The target was the bacterial plasmid maintenance system killer protein.

Target sequence: MIQSFRSKETAKIFEGRFSRKFPRDIQQRALNKLRLIASVTQLETLKVPPSNHLEALRGDRTGQHSIRINQQWRICFIWKDGNAHDAEIIDYH

Starting minibinder sequence: MSLLEEYEIKFRKNAKPLKERGEANEITLELVFNAYIEDVKDPKDLRELRRLGKKLLKEIKAQ

Co-folded model of the target and the binder:
């Protein structure tokens, strides 16, 4: 499950609502990725499909993981005890 | 190789690790299968791939 969101705009996407903060053409893909994060119980499962590019983040985001929505956008989250916390869609360019 | 054959191989390849981890269910399988077809433009191809995905989901769940 996803227990919390770092931004209200990310939460809107997860609810299936349109957000003006993100490009229109990524929002369905972002929703699908958020639903996948919410549905798995093991972090390593997010390596499937490989295009997720599951990555443990470093520096200021140490303790977080990310999966890609596309070449520019990612979802970052903390993984704890089978759940995601503080999920956030980020522009990674 | 045909588009359907290529995508059946991809579906089965991704379903296997989900099943091995005990995480294969209707939701996870559908989400992973749909991720592979996101960029398919031809409506006829997309319709056929969705039908293939539903067929494979039923097959994998029955195993």
């Amino acid at each position: 499950m996803i227990q919390s969101f770092r931004s209200k705009e990310t939460a809107k996407i997860f609810e299936g609502r349109f957000s003006r903060k993100f490009p229109r053409d990524i929002q369905q893909r972002a929703l699908n990725k958020l639903r996948l994060i919410a549905s798995v119980t093991q972090l390593e499962t997010l390596k499937v499909p490989p295009s997720n590019h599951l990555e443990a983040l470093r520096g200021d985001r140490t303790g977080q993981h990310s999966i890609r929505i596309n070449q520019q956008w990612r979802i970052c989250f903390i993984w704890k005890d089978g759940n995601a916390h503080d999920a956030e869609i980020i522009d990674y360019h | 190789m045909s588009l359907l054959e290529e995508y059946e191989i991809k579906f089965r390849k991704n379903a296997k690790p989900l099943k091995e981890r005990g995480e294969a269910n209707e939701i996870t399988l559908e989400l992973v299968f749909n991720a592979y077809i996101e960029d398919v433009k031809d409506p006829k191809d997309l319709r056929e791939l969705r039908r293939l995905g539903k067929k494979l989901l039923k097959e994998i769940k029955a195993q």

All structures and binding changes described here were predicted by computation, and none was measured.

## Step 1: Glu38 to Asn

Swapping binder Glu38 to Asn was strongly disfavored by the calculation. In the starting design, this helix 2 glutamate lay against target Arg29 and formed a salt bridge with it. The shorter Asn may have lacked the reach, but the variant could not be placed reliably on the target. The starting design remained the template, the best design so far and the basis for the next swap.

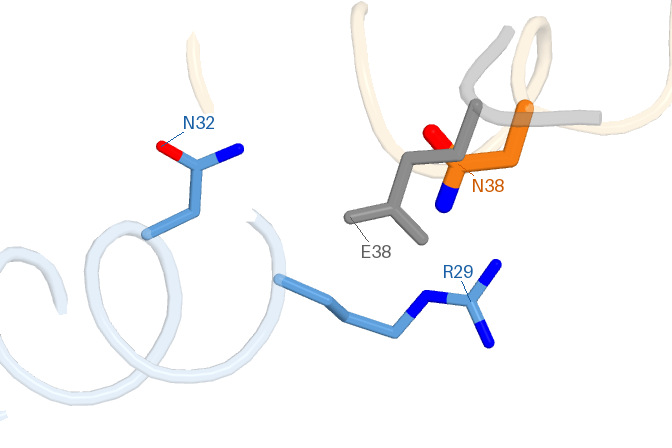
Binder Glu38 (gray) to Asn (orange), with target Arg29 and Asn32 in blue. Here and below, any dashes link polar atoms that lie close in one sampled model; the description keeps to bonds found in a majority of the models.

## Step 2: Asn14 to Met

Asn14 to Met, in binder helix 1, was expected to enhance affinity. Asn had touched only target Val48, whereas Met extended across Val48, Pro49 and Pro50. A flexible nonpolar chain probably suited this hydrophobic loop better than a short amide. The variant became the template.

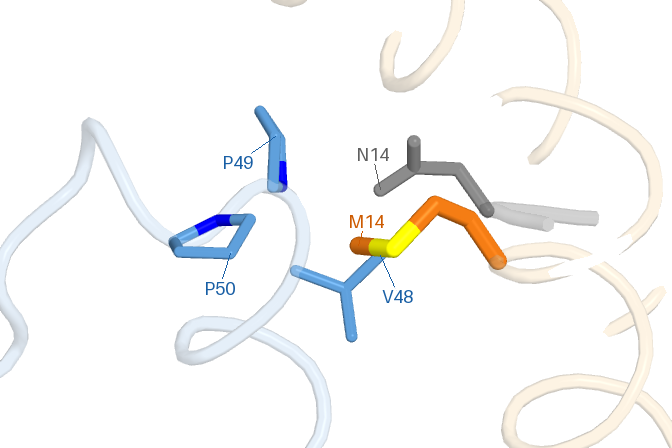
Binder Asn14 to Met beside target Val48, Pro49 and Pro50.

## Step 3: Thr28 to Ile

In binder helix 2, Thr28 to Ile was predicted to destabilize the complex severely. The template's Thr hydrogen-bonded to target Ser39, which an Ile side chain cannot do. No dependable bound structure emerged, so the cause remained uncertain, and Thr stayed.

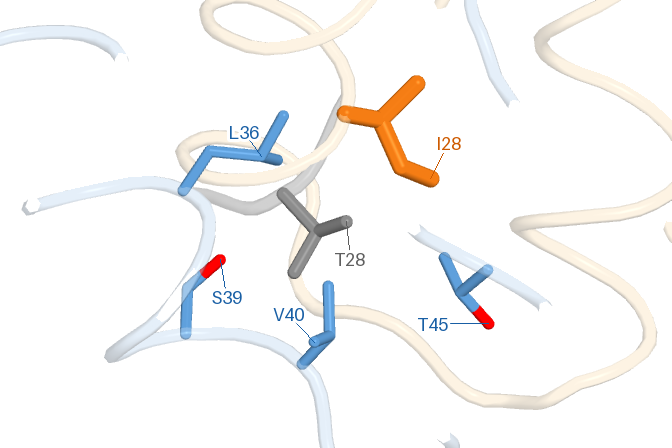
Binder Thr28 to Ile, overlaid on the earlier design's pose, near target Leu36, Ser39 and Val40.

## Step 4: Pro17 to Asp

The modelled interaction got much stronger with binder Pro17 to Asp. Direct contacts did not explain this: Pro had no lasting target contact, and Asp only grazed target Val48. Removing a proline may have relieved strain in helix 1. Nearby, binder Arg21 gained a hydrogen bond to the backbone of target Glu44, although binder Glu38 lost its salt bridge to target Arg29. Asp17 joined Met14 in the template.

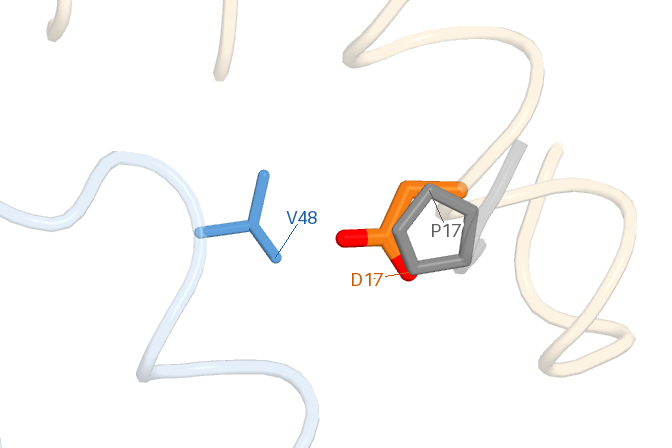
Binder Pro17 to Asp beside target Val48.

## Step 5: Glu23 to Leu

Glu23 to Leu, in the loop between binder helices 1 and 2, was expected to reduce affinity. Glu had nestled against target Val40, Thr41, Gln42 and Thr45, hydrogen-bonding to both threonines and to the backbone of Thr41 and Gln42. Leu touched target Gln42 and Glu44 and bonded to Thr45 through its own backbone. New polar contacts from binder Arg21 and Thr28 may have partly offset the lost network, but Glu was retained.

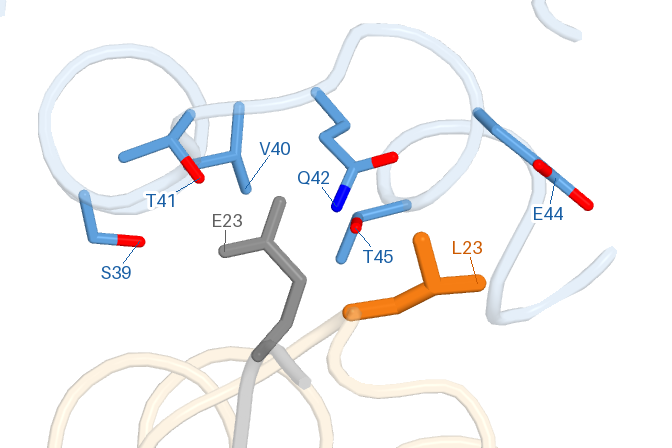
Binder Glu23 to Leu among target Thr41, Gln42, Glu44 and Thr45.

## Step 6: Arg21 to Asn

Arg21 to Asn, in binder helix 1, left predicted affinity about the same. Asn gave up the packing against target Thr45 and the bond to the Glu44 backbone, suggesting that these added little. Its own backbone still bonded to target Gln42. The template kept Arg.

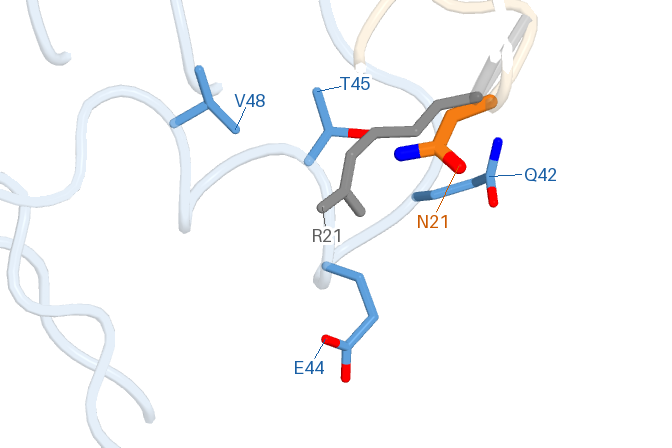
Binder Arg21 to Asn near target Gln42, Glu44 and Thr45.

## Step 7: Glu23 to Asn

Binder Glu23 to Asn was expected to hurt badly. Asn preserved hydrogen bonds to target Thr41 and Thr45, but lost the bond to the Gln42 backbone and all packing except on Thr45. Polarity alone seemed insufficient without glutamate's length and charge, and the swap was dropped.

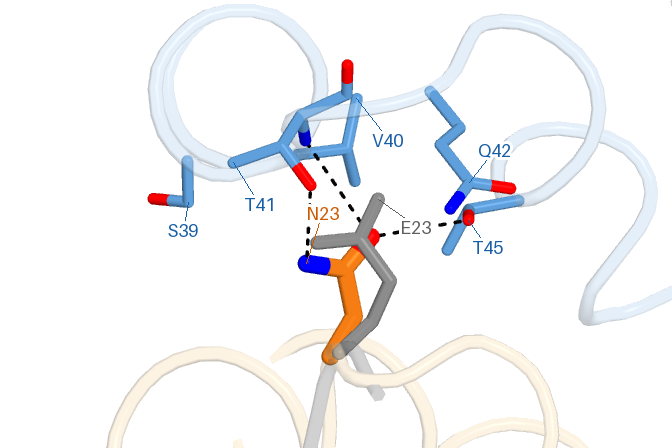
Binder Glu23 to Asn among target Val40, Thr41, Gln42 and Thr45.

## Step 8: Arg21 to Glu

With binder Arg21 to Glu, the modelled interaction got much weaker. Glu kept the backbone bond to target Gln42, lost the bond to Glu44, and hydrogen-bonded to Thr45 instead of packing against it. Since neutral Asn had been tolerated, repulsion from the acidic target Glu44 was a plausible cause. Arg stayed.

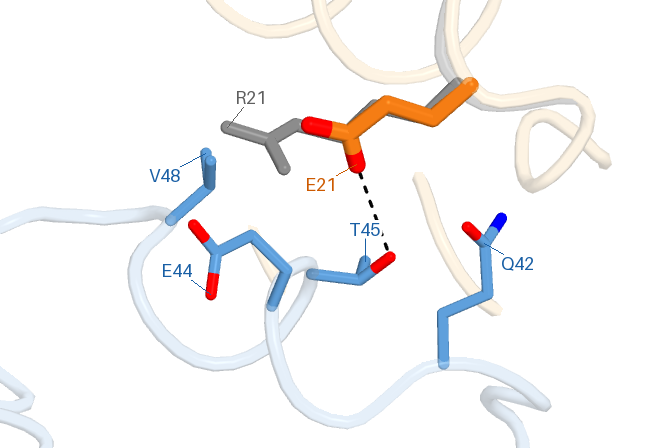
Binder Arg21 to Glu near target Gln42, Glu44 and Thr45.

## Step 9: Val32 to Trp

The calculation heavily disfavored Val32 to Trp in binder helix 2. Val had rested against target Leu36, Val48 and Pro49, and Trp added Thr45 and Leu46. Other contacts shifted both ways, with binder Met14 losing target Pro49 and binder Arg21 losing target Thr45. The large ring may have crowded a snug interface despite touching more of it, and it was not kept.

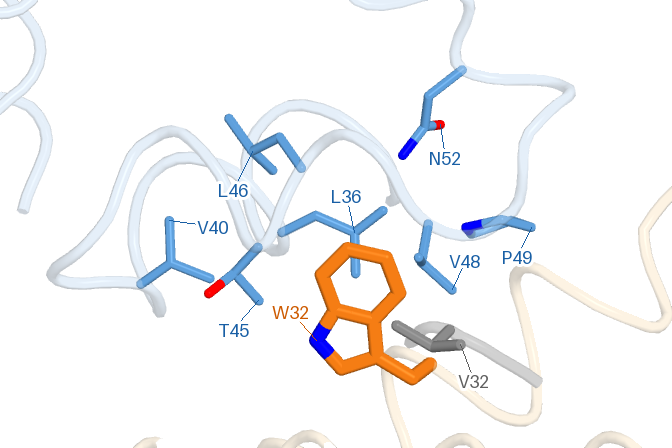
Binder Val32 to Trp among target Leu36, Thr45, Leu46, Val48 and Pro49.

## Step 10: Leu31 to Asn

Leu31 to Asn, in binder helix 2, was expected to reduce affinity sharply. Leu had covered target Asn32, Arg35 and Leu36. The new side chain lost target Asn32 but hydrogen-bonded to Ser39 and the Arg35 backbone, while binder Val32 came away from target Leu36 and Pro49. The added bonds apparently could not replace nonpolar packing, and Leu was retained.

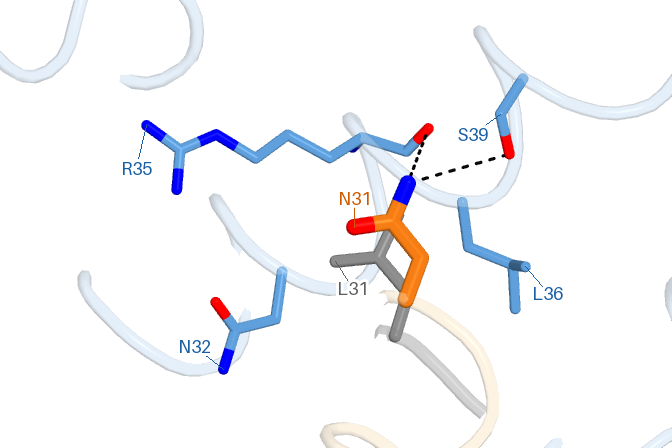
Binder Leu31 to Asn beside target Asn32, Arg35, Leu36 and Ser39.

## Step 11: Glu38 to Gln

Binder Glu38 to Gln was expected neither to help nor to hurt. Both residues lay against target Arg29 and bonded to it through their backbone. Gln traded this template's salt bridge with target Lys33 for a hydrogen bond to the backbone of target Ile69. Together with the Asn result, this suggested that length mattered more than charge. The template was unchanged.

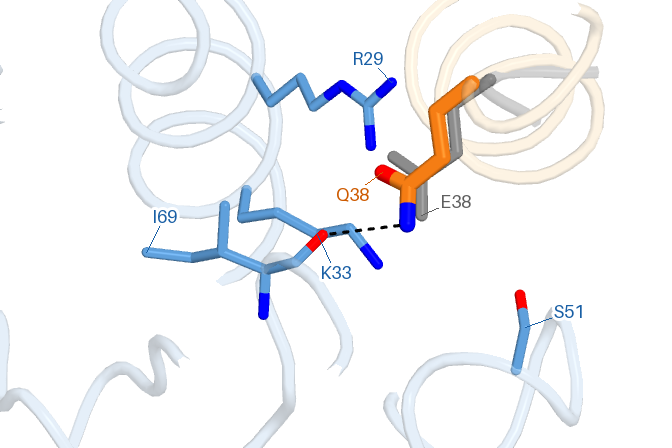
Binder Glu38 to Gln near target Arg29, Lys33 and Ile69.

## Step 12: Ala35 to Ile

Ala35 to Ile, in binder helix 2, was predicted to stabilize the complex. Ala had reached only target Pro49, while Ile also met Asn32, Lys33 and Leu36. The branched hydrocarbon probably filled space that a methyl group had left open. Ile35 was carried into the template.

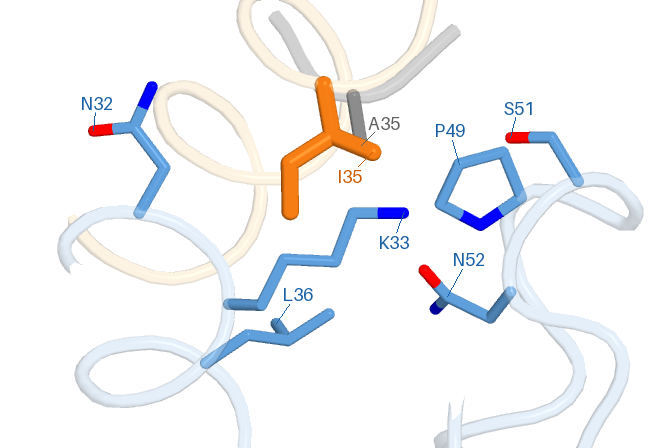
Binder Ala35 to Ile among target Asn32, Lys33, Leu36 and Pro49.

## Step 13: Tyr36 to Met

The modelled interaction held steady after Tyr36 to Met in binder helix 2. Each side chain merely brushed target Pro49, so the aromatic ring seemed to contribute little. Tyr remained in the template.

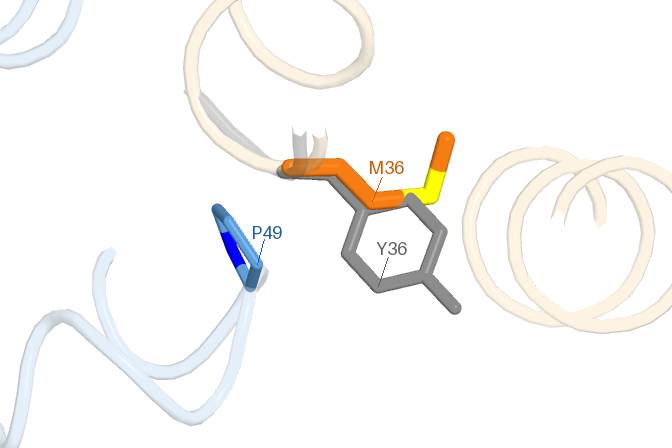
Binder Tyr36 to Met beside target Pro49.

## Step 14: Val32 to Ala

Binder Val32 to Ala was expected to hurt. Ala still touched target Pro49 but fell short of Leu36 and Val48, and binder Met14 lost its hold on target Val48 and Pro49. With both Trp and Ala disfavored, the site appeared to suit a medium-sized side chain. Val stayed.

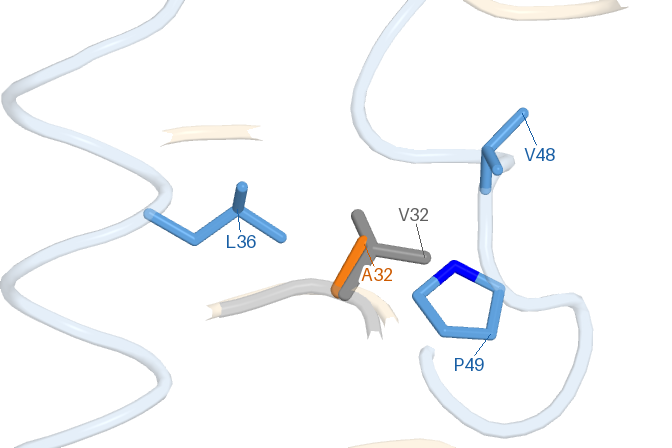
Binder Val32 to Ala near target Leu36, Val48 and Pro49.

## Step 15: Glu23 to Met

Binder Glu23 to Met was predicted to destabilize the complex greatly. Met lay against target Val40 and Thr45 but made none of glutamate's hydrogen bonds, and binder Arg21 lost its backbone bond to target Gln42. Length without the carboxylate seemed inadequate, and the swap was set aside.

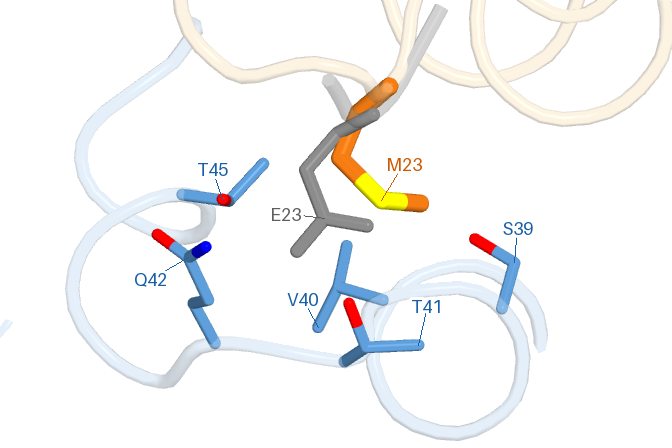
Binder Glu23 to Met among target Val40, Thr41, Gln42 and Thr45.

## Step 16: Ile35 to Lys

Changing binder Ile35 to Lys made the modelled interaction far weaker. Ile had fitted among target Asn32, Lys33, Leu36 and Pro49, whereas the variant's position on the target was too uncertain to assign contacts. Burying a positive charge next to target Lys33 was probably costly. The template kept Ile.

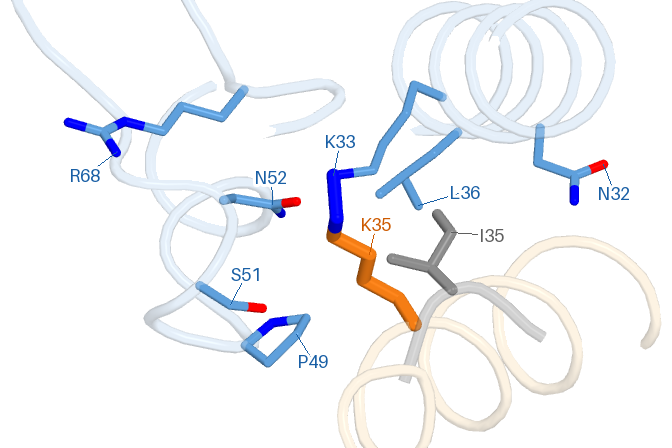
Binder Ile35 to Lys with target Asn32, Lys33, Leu36 and Pro49.

## Step 17: Leu31 to Phe

Binder Leu31 to Phe was strongly disfavored by the calculation. Phe kept target Asn32 and Leu36 but left Arg35 for Lys33 and Pro49, and binder Val32 lost target Leu36 and Val48. As with Asn, the neighboring packing suffered, suggesting that leucine's shape mattered as well as its hydrophobicity. Leu stayed.

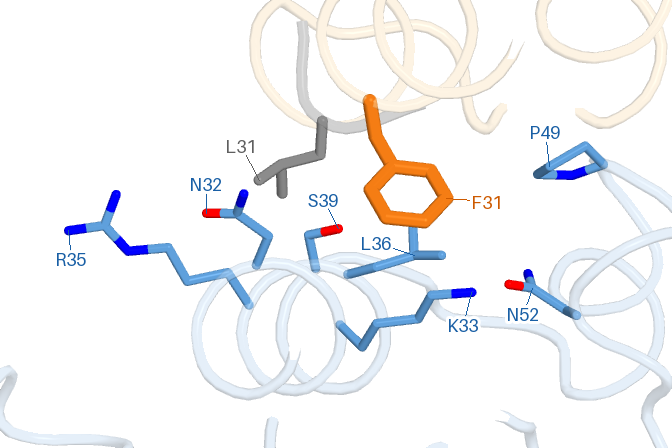
Binder Leu31 to Phe among target Asn32, Lys33, Arg35, Leu36 and Pro49.

## Step 18: Asp39 to Ser

Predicted affinity hardly moved with Asp39 to Ser, in the loop after binder helix 2. Asp had formed a salt bridge with target Arg29, and Ser made no persistent target contact. The bridge may have been worth little, as is common for ion pairs open to water. The swap was not adopted.

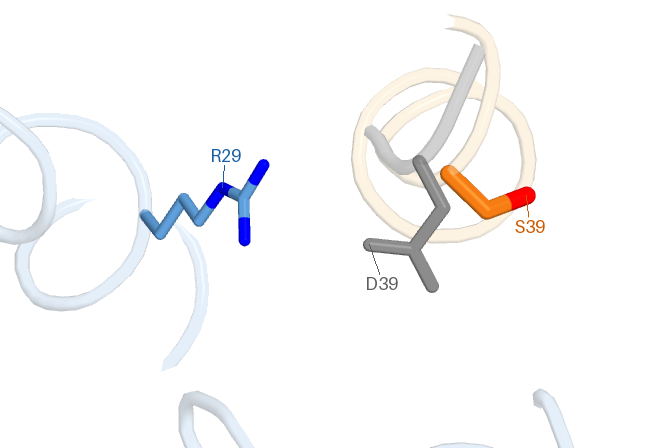
Binder Asp39 to Ser beside target Arg29.

## Step 19: Thr28 to Ile

Binder Thr28 to Ile, now on a template carrying Asp17 and Ile35, was neither favored nor disfavored by the calculation. Here Thr only leaned against target Ser39, and Ile kept that contact while adding Val40. The contrast with step 3 may reflect that Thr no longer had a hydrogen bond to lose. Thr was retained.

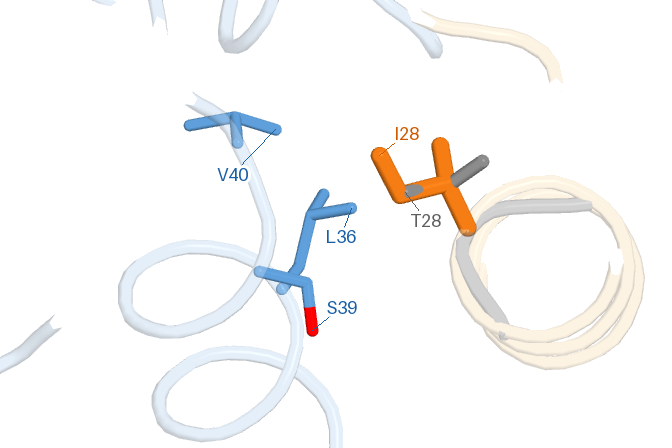
Binder Thr28 to Ile near target Leu36, Ser39 and Val40.

## The best design

The best design combined Asn14 to Met, Pro17 to Asp and Ala35 to Ile. Its interface was predicted with confidence, and its modelled interaction was much stronger than that of the starting design.

Final sequence: MSLLEEYEIKFRKMAKDLKERGEANEITLELVFNIYIEDVKDPKDLRELRRLGKKLLKEIKAQ

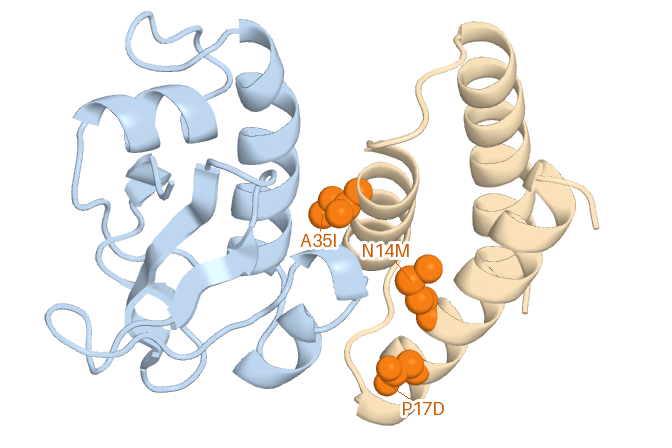
The final complex, with the target in pale blue, the binder in pale orange and the side chains that differ from the start as orange spheres.

## What this target wants from a binder

The predictions favored closely fitted nonpolar side chains over target Leu36, Val48 and Pro49. On the binder, that meant a flexible Met at 14, Leu at 31, a medium-sized Val at 32 and a space-filling Ile at 35. Aromatic bulk at 31 or 32, Ala at 32, Asn at 31 and Lys at 35 were all disfavored.

The main polar anchor was binder Glu23, hydrogen-bonded to target Thr41, Gln42 and Thr45, and the calculation preferred it to both shorter and nonpolar replacements. Binder position 38 appeared to need a long polar side chain, Glu or Gln, against target Arg29. At binder position 21, near target Glu44, the predictions accepted Arg or Asn but argued against a negative charge. They also much preferred Asp to Pro at binder position 17, possibly for the sake of the helix.

Binder positions 36 and 39 tolerated the swaps tried. Position 28 tolerated Ile only on the template where Thr made no hydrogen bond to target Ser39, so the predictions favored keeping the hydroxyl wherever that bond was present.